# Tracing substitutions in a minibinder for a response regulator

Our target was a response regulator from Rhodocyclales, or possibly one domain of it: MGRSAGDPIEVLLVDDQPAILAGVGALIGSEAPFLHLAGSAGCGRDALELALHLQPDIIVLDVELGGEDGLALIPRLRACCHAVIVLFSTLTGAERRLRALPPDIAAFFVSKGGEGQELIDAIRCAAARADGKGRGADSGVFRA

Our starting design was this 63-residue minibinder: MSARVRRIFGKRALELVRYVDEGGGPEEVIRRAARELRGADRAFMVAELRALAEDLLRRKAAQ

Here is the predicted structure of the unmutated complex.
Amino acid sequence: MGRSAGDPIEVLLVDDQPAILAGVGALIGSEAPFLHLAGSAGCGRDALELALHLQPDIIVLDVELGGEDGLALIPRLRACCHAVIVLFSTLTGAERRLRALPPDIAAFFVSKGGEGQELIDAIRCAAARADGKGRGADSGVFRA
Amino acid sequence: MSARVRRIFGKRALELVRYVDEGGGPEEVIRRAARELRGADRAFMVAELRALAEDLLRRKAAQ
């Protein structure tokens, strides 16, 4: 069963740079009550633990995660929760790896070099897609 | 920290990413942020933006 239209979109933010966590977290928080920063993580291990525990709607994920490949984390995150992943990174850090992304992930890439509103818009679009997909495990999205 | 201050901080952090990525100097962004940020957290937030700029420059130089 999916999230009701009036509930906040629960966001997990994953980035190894402390100022990005603080600043982007604040941007997400400034969209209350529509967005809620459910948690933030500085590394892949913490991100997996929080994804499992918090069951966020959206994970905002940096590709360059402090010596760790954020893209490689995606299958493990999908095993933990049903969140839609919004990639949030510089093109330089993600360029070579973008070609290998599954098509549904590539549709939600946002450059860190852009405006903060671009990330907010992408989160809202991703959440709308998640509502359509997150209501069921099979073709019967509306069955319960 | 007020919602306005948090928003300014977040916007300047992302602007730093853009400027460094494009080869621009981060000091212009930091100076703008220092003029915009007010209150008890100003010195702390400016220091955090400088630390981010230093980290971004190190990563770019390593590429």

Let's look at the site. It centered on a target helix rich in small and nonpolar residues, including Ala19, Ile20, Gly23, Ala26 and Leu27, beside a loop running from Lys112 to Glu115. The binder laid its first helix along this surface, while its third helix met the target around Gln17.

Every structure and outcome I will describe came from a model's prediction, and none from an experiment. Each candidate was made from the best design so far, which I'll call the working design, and was judged against it.

## Aspartate 55 to tyrosine

We begin in the binder's third helix, where changing aspartate 55 to tyrosine gave a predicted loss. Asp55 had formed a hydrogen bond with the target's Gln17. A bulky ring may have been unable to replace that short polar link, but the model could not place this candidate reliably, so the cause stayed uncertain. The starting design was kept.

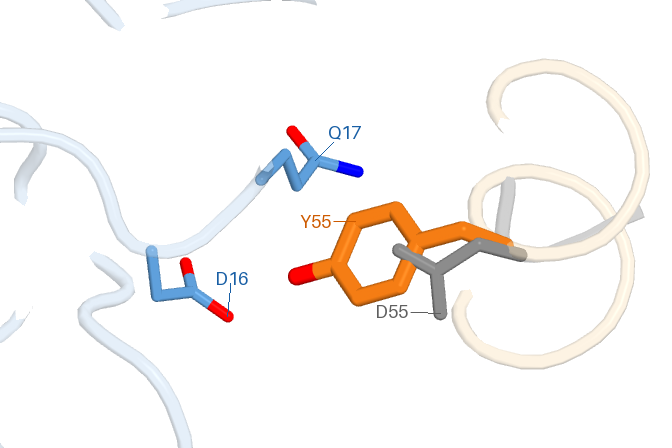
Aspartate 55 to tyrosine, overlaid on the earlier pose, with the old side chain in gray, the new one in orange and target residues Asp16 and Gln17 in blue. Throughout, dashed lines are the polar contacts of just the one model drawn; the text goes by what most predictions agree on, which may be fewer bonds.

## Arginine 6 to leucine

Changing arginine 6 to leucine, in the first helix, made the candidate far more likely to bind, by the model. Arg6 had rested against the target's Ala26 alone, whereas Leu6 also reached Gly29 and Ser30. My reading is that this patch of small, uncharged residues suited a neutral side chain better than a long, positively charged one.

The whole binder also shifted. Its Ala3, Leu14 and Val17 picked up the target's Ser30, Ile20 and Ala19, respectively, while its Phe9, Leu14 and Leu52 let go of Gly23, Val24 and Ile20. This became the working design.

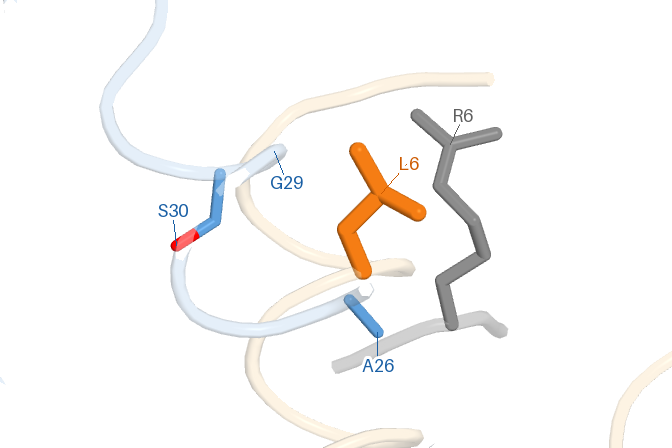
Arginine 6 to leucine, beside target residues Ala26, Gly29 and Ser30.

## Alanine 3 to tyrosine and glycine 10 to tyrosine

This candidate combined alanine 3 to tyrosine with glycine 10 to tyrosine, and the result was a large predicted loss. In the binder's first helix, Ala3 had sat against the target's Ser30, and Gly10 had grazed Gly23, Ala26 and Leu27. No dependable pose emerged. Either ring could have crowded the facing helix, and neither was kept.

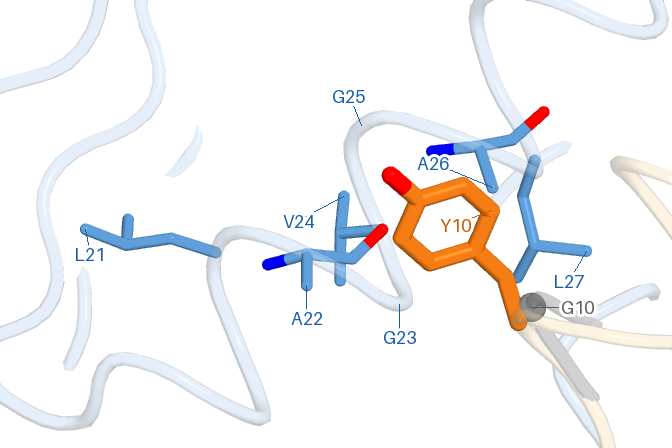
Glycine 10 to tyrosine, overlaid on the earlier pose, opposite target residues Leu21 through Leu27.

## Leucine 14 to glutamine and arginine 59 to phenylalanine

With leucine 14 to glutamine and arginine 59 to phenylalanine, the model judged binding far less likely. The binder's Leu14 had nestled against the target's Ile20 and Phe88, while Arg59, on the third helix, leaned on Pro18. Burying a polar amide among nonpolar groups is usually costly, which may have mattered here. With two substitutions and no trustworthy pose, though, I can't assign the blame. Both were dropped.

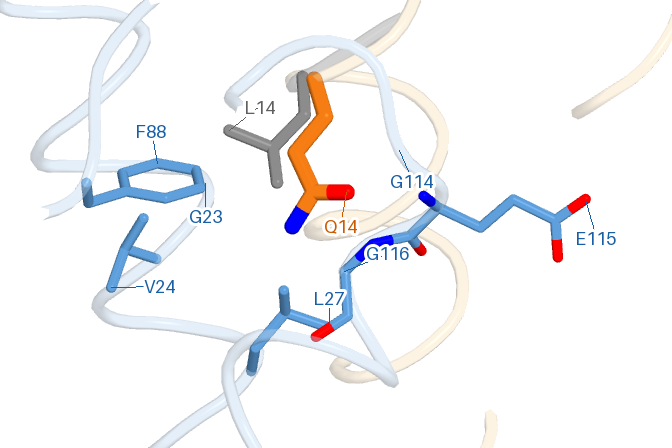
Leucine 14 to glutamine, overlaid on the earlier pose, near target residues Val24, Leu27 and Phe88.

## Valine 17 to tyrosine and arginine 59 to leucine

Pairing valine 17 to tyrosine with arginine 59 to leucine produced a predicted loss. On the first helix, Val17 had touched the target's Ala19 and Ile20; tyrosine kept Ile20 but traded Ala19 for Gln17. Leu59 preserved the contact with the target's Pro18. Perhaps compact valine fitted its nonpolar patch better, although the pair left that unproven. The working design stood.

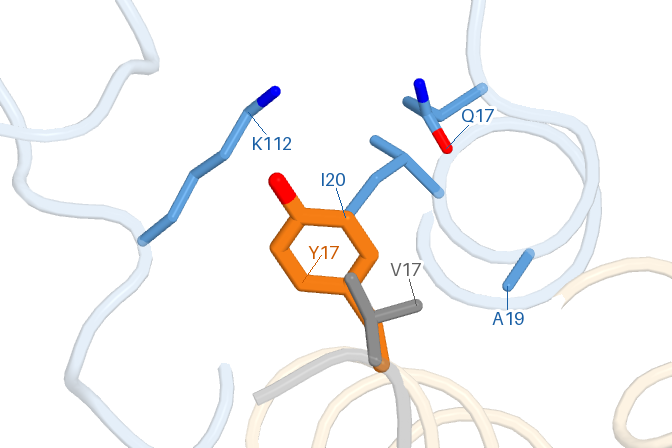
Valine 17 to tyrosine, with target residues Gln17, Ala19, Ile20 and Lys112.

## Alanine 3 to glutamate

A large predicted loss followed the substitution of alanine 3 to glutamate. Where alanine had fitted against the target's Ser30, glutamate only brushed it, and the binder moved. Its Leu6 lost Gly29 and Ser30, its Phe9 exchanged Ala26 for Ala19 and Gly23, and its Arg7 met Leu27. A larger, charged side chain apparently unseated this end of the helix, so alanine stayed.

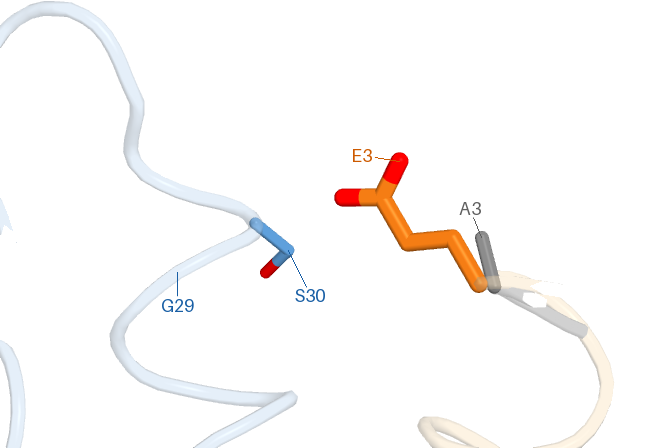
Alanine 3 to glutamate, with the old binder overlaid on the new pose, near target residues Gly29 and Ser30.

## Glycine 10 to serine

Glycine 10 to serine, on its own, left the candidate far less likely to bind, by the model. Gly10 had faced the target's Gly23, Ala26 and Leu27 with hardly any contact, and the serine version found no convincing pose. Because glycine has no side chain, it lets helices approach closely, and I infer that even serine took up too much room. Glycine was retained.

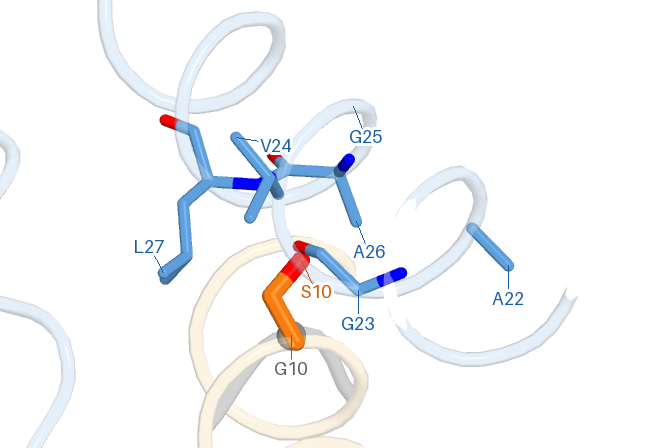
Glycine 10 to serine, overlaid on the earlier pose, opposite target residues Ala22 through Leu27.

## Lysine 11 to glutamate

One position along, lysine 11 to glutamate brought a predicted gain. Lysine had only skimmed the target's Leu27 and Glu115. Glutamate settled against Leu27 and Gly116 and formed hydrogen bonds with the backbone of Gly116 and Gln117.

Those two target residues began a helix, where exposed backbone amides often welcome a negative charge. That benefit seems to have outweighed any repulsion from the target's nearby Glu115. Glu11 joined the working design.

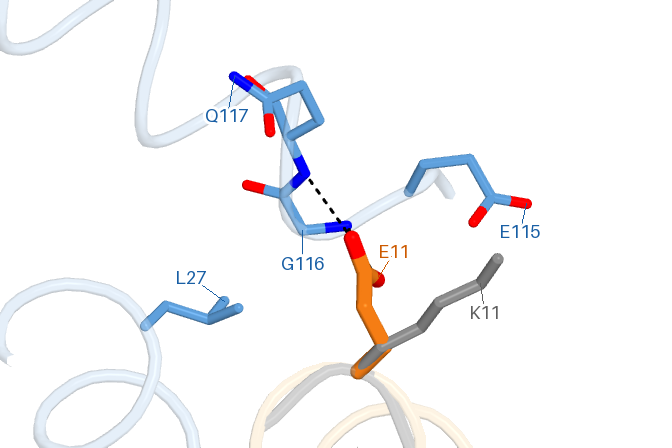
Lysine 11 to glutamate, with target residues Leu27, Glu115, Gly116 and Gln117.

## Glycine 24 to arginine and leucine 52 to isoleucine

Together, glycine 24 to arginine and leucine 52 to isoleucine made binding more likely in the model. Position 24, in a binder loop, had no lasting contact with the target before or after. On the third helix, Leu52 had touched the target's Ala19 and Ala22, and isoleucine kept only Ala19. Elsewhere, the binder's Arg18 gained a contact with Lys112. These contacts did not clearly explain the gain or show which substitution supplied it. Both were carried forward.

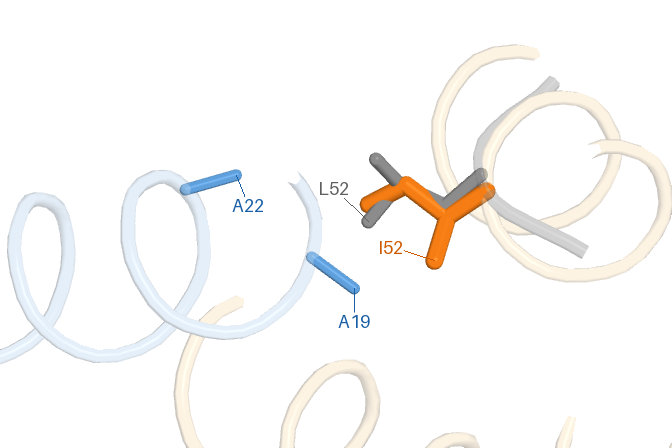
Leucine 52 to isoleucine, beside target residues Ala19 and Ala22.

## Arginine 7 to glutamine

Back on the first helix, arginine 7 to glutamine left the prediction essentially unchanged. Both side chains made only glancing contact with the target's Leu27, Ser30 and Gln117, which suggested that the positive charge contributed little in this pose. The working design kept Arg7.

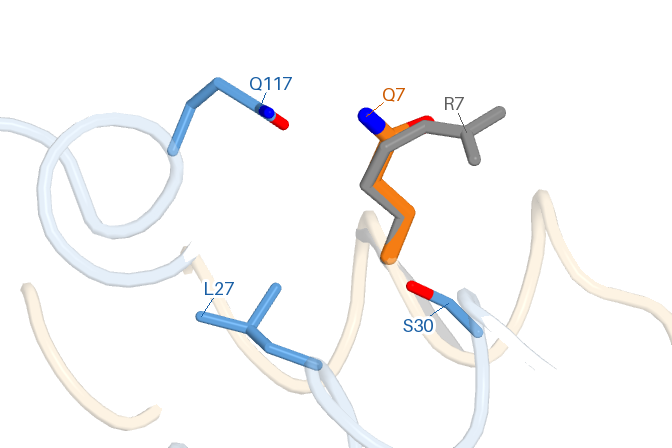
Arginine 7 to glutamine, near target residues Leu27, Ser30 and Gln117.

## Alanine 13 to asparagine and arginine 18 to tyrosine

Two first-helix substitutions, alanine 13 to asparagine and arginine 18 to tyrosine, added up to a large predicted loss. Ala13 had lightly touched the target's Ala19 and Gly23, whereas asparagine pressed against Gly23. Tyr18 lay along the target's Lys112 and Gly113 as arginine had, but its hydrogen bond moved from the backbone of Gly114 to that of Gly113.

The binder's Arg7 gained a salt bridge to Glu31 and a hydrogen bond to Gln117, and its Glu11 no longer sat near Glu115. Crowding at position 13 or the altered grip on the loop may have outweighed those apparent benefits. Neither substitution was kept.

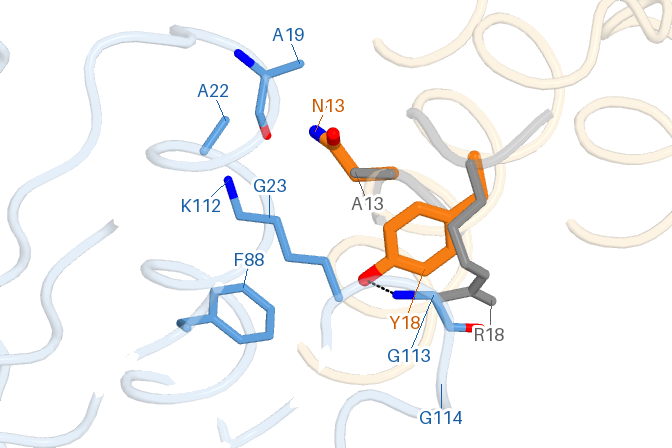
Arginine 18 to tyrosine and alanine 13 to asparagine, with target residues including Ala19, Gly23, Lys112, Gly113 and Gly114.

## Leucine 14 to valine

Shortening leucine 14 to valine made the candidate less likely to bind, by the model. In the current working design, Leu14 spanned the target's Ile20, Gly23 and Val24, and valine fell short of Val24. The binder's Arg18 also lost its contact with Lys112 and its hydrogen bond to Gly114, although Arg7 gained interactions with Ser30, Glu31 and Gln117. Leucine probably filled this nonpolar space better, and it stayed.

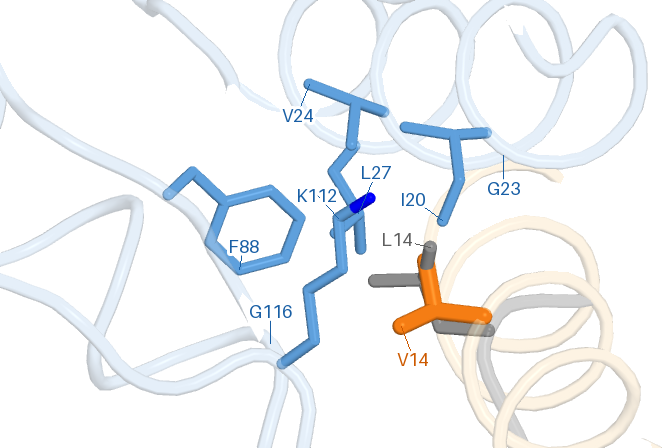
Leucine 14 to valine, among target residues including Ile20, Gly23, Val24 and Phe88.

## Arginine 59 to alanine

Trimming arginine 59 to alanine made no appreciable difference to the prediction. The contact with the target's Pro18 disappeared, so it was apparently dispensable. That hinted that the earlier paired losses owed more to binder positions 14 and 17, though phenylalanine or leucine at 59 could have carried its own cost. Arg59 remained.

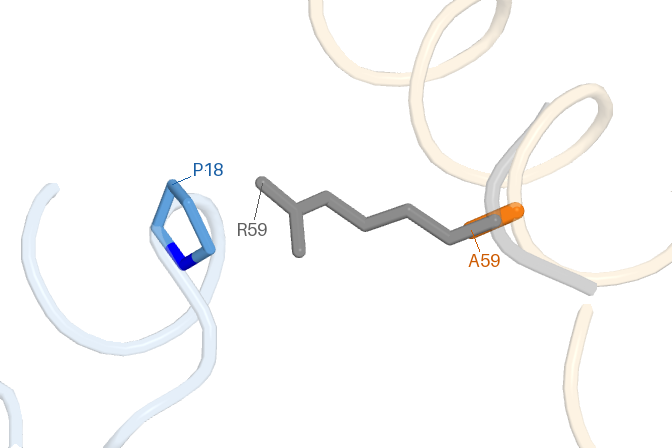
Arginine 59 to alanine, beside the target's Pro18.

## Leucine 6 to glutamine and isoleucine 52 to methionine

The candidate carrying leucine 6 to glutamine and isoleucine 52 to methionine was about as likely to bind as the working design, by the model. Gln6 still covered the target's Ala26, Gly29 and Ser30, and Met52 still met Ala19, while the binder's Leu14 exchanged Gly23 for Phe88. At least in this pairing, position 6 did not need to be strictly nonpolar. The working design was left as it was.

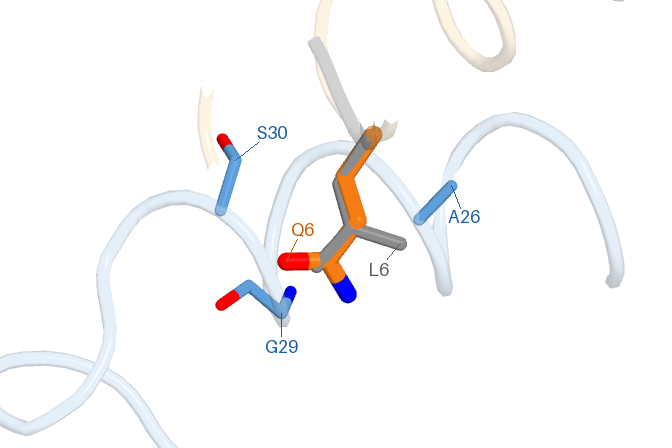
Leucine 6 to glutamine, with target residues Ala26, Gly29 and Ser30.

## Phenylalanine 9 to arginine

For phenylalanine 9 to arginine, on the first helix, the verdict was a predicted loss. Both side chains lay against the target's Ala26, and the binder's Arg7 even gained links to Glu31 and Gln117, so the contacts alone did not account for it. A flat ring may simply have covered this nonpolar surface better than a flexible, charged chain. Phe9 was kept.

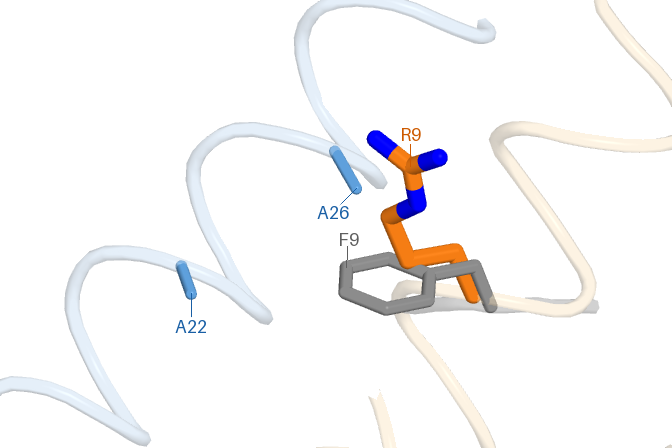
Phenylalanine 9 to arginine, near target residues Ala22 and Ala26.

## Arginine 7 to glutamate and glycine 10 to lysine

Combining arginine 7 to glutamate with glycine 10 to lysine made binding far less likely in the model. Arg7 had skirted the target's Leu27, Ser30 and Gln117, and Gly10 had lain just over Gly23, Ala26 and Leu27. The candidate could not be placed with confidence. Crowding by lysine would agree with the serine result, though reversing the charge at position 7 may also have contributed. Both were discarded.

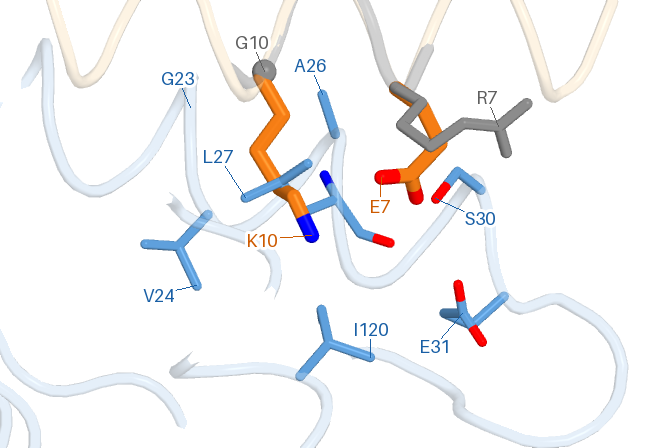
Glycine 10 to lysine and arginine 7 to glutamate, overlaid on the earlier pose, near target residues including Gly23, Leu27, Ser30 and Glu31.

## The resulting design and what the target favored

The best design overall carried arginine 6 to leucine, lysine 11 to glutamate, glycine 24 to arginine and leucine 52 to isoleucine. By the model, it was far more likely to bind than the start, and its interface was confidently predicted.

Here is its sequence: MSARVLRIFGERALELVRYVDEGRGPEEVIRRAARELRGADRAFMVAELRAIAEDLLRRKAAQ

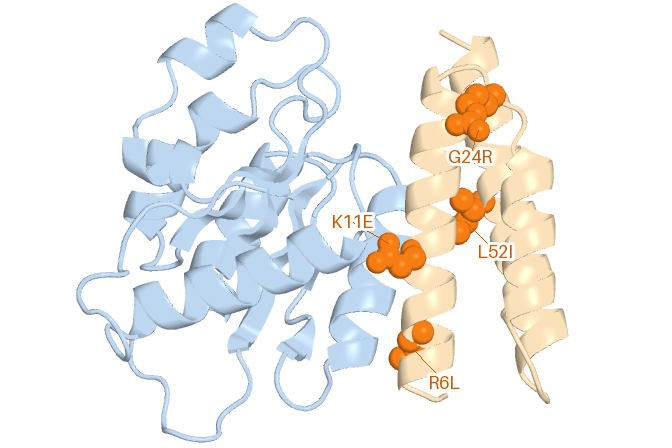
The whole final complex, with the target in pale blue, the binder in pale orange and the side chains that differ from the start as orange spheres.

So what did this target want? The predictions favored an interface carried by the binder's first helix, with small residues where it came closest: alanine at 3 and, above all, glycine at 10. They preferred an uncharged side chain at 6, over the target's Ala26, Gly29 and Ser30, and nonpolar ones along the target helix, with phenylalanine at 9, leucine at 14 and probably valine at 17. Glutamate at 11 supplied hydrogen bonds to the target's backbone, as did arginine at 18, although position 18 was never tested alone.

On the binder's third helix, Ile52 and Leu56 covered the target's Ala19, while position 59 tolerated alanine. The things to avoid, by these predictions, were arginine at 6 or 9, a larger, charged residue at 3, a shorter side chain at 14, and even a small side chain at 10.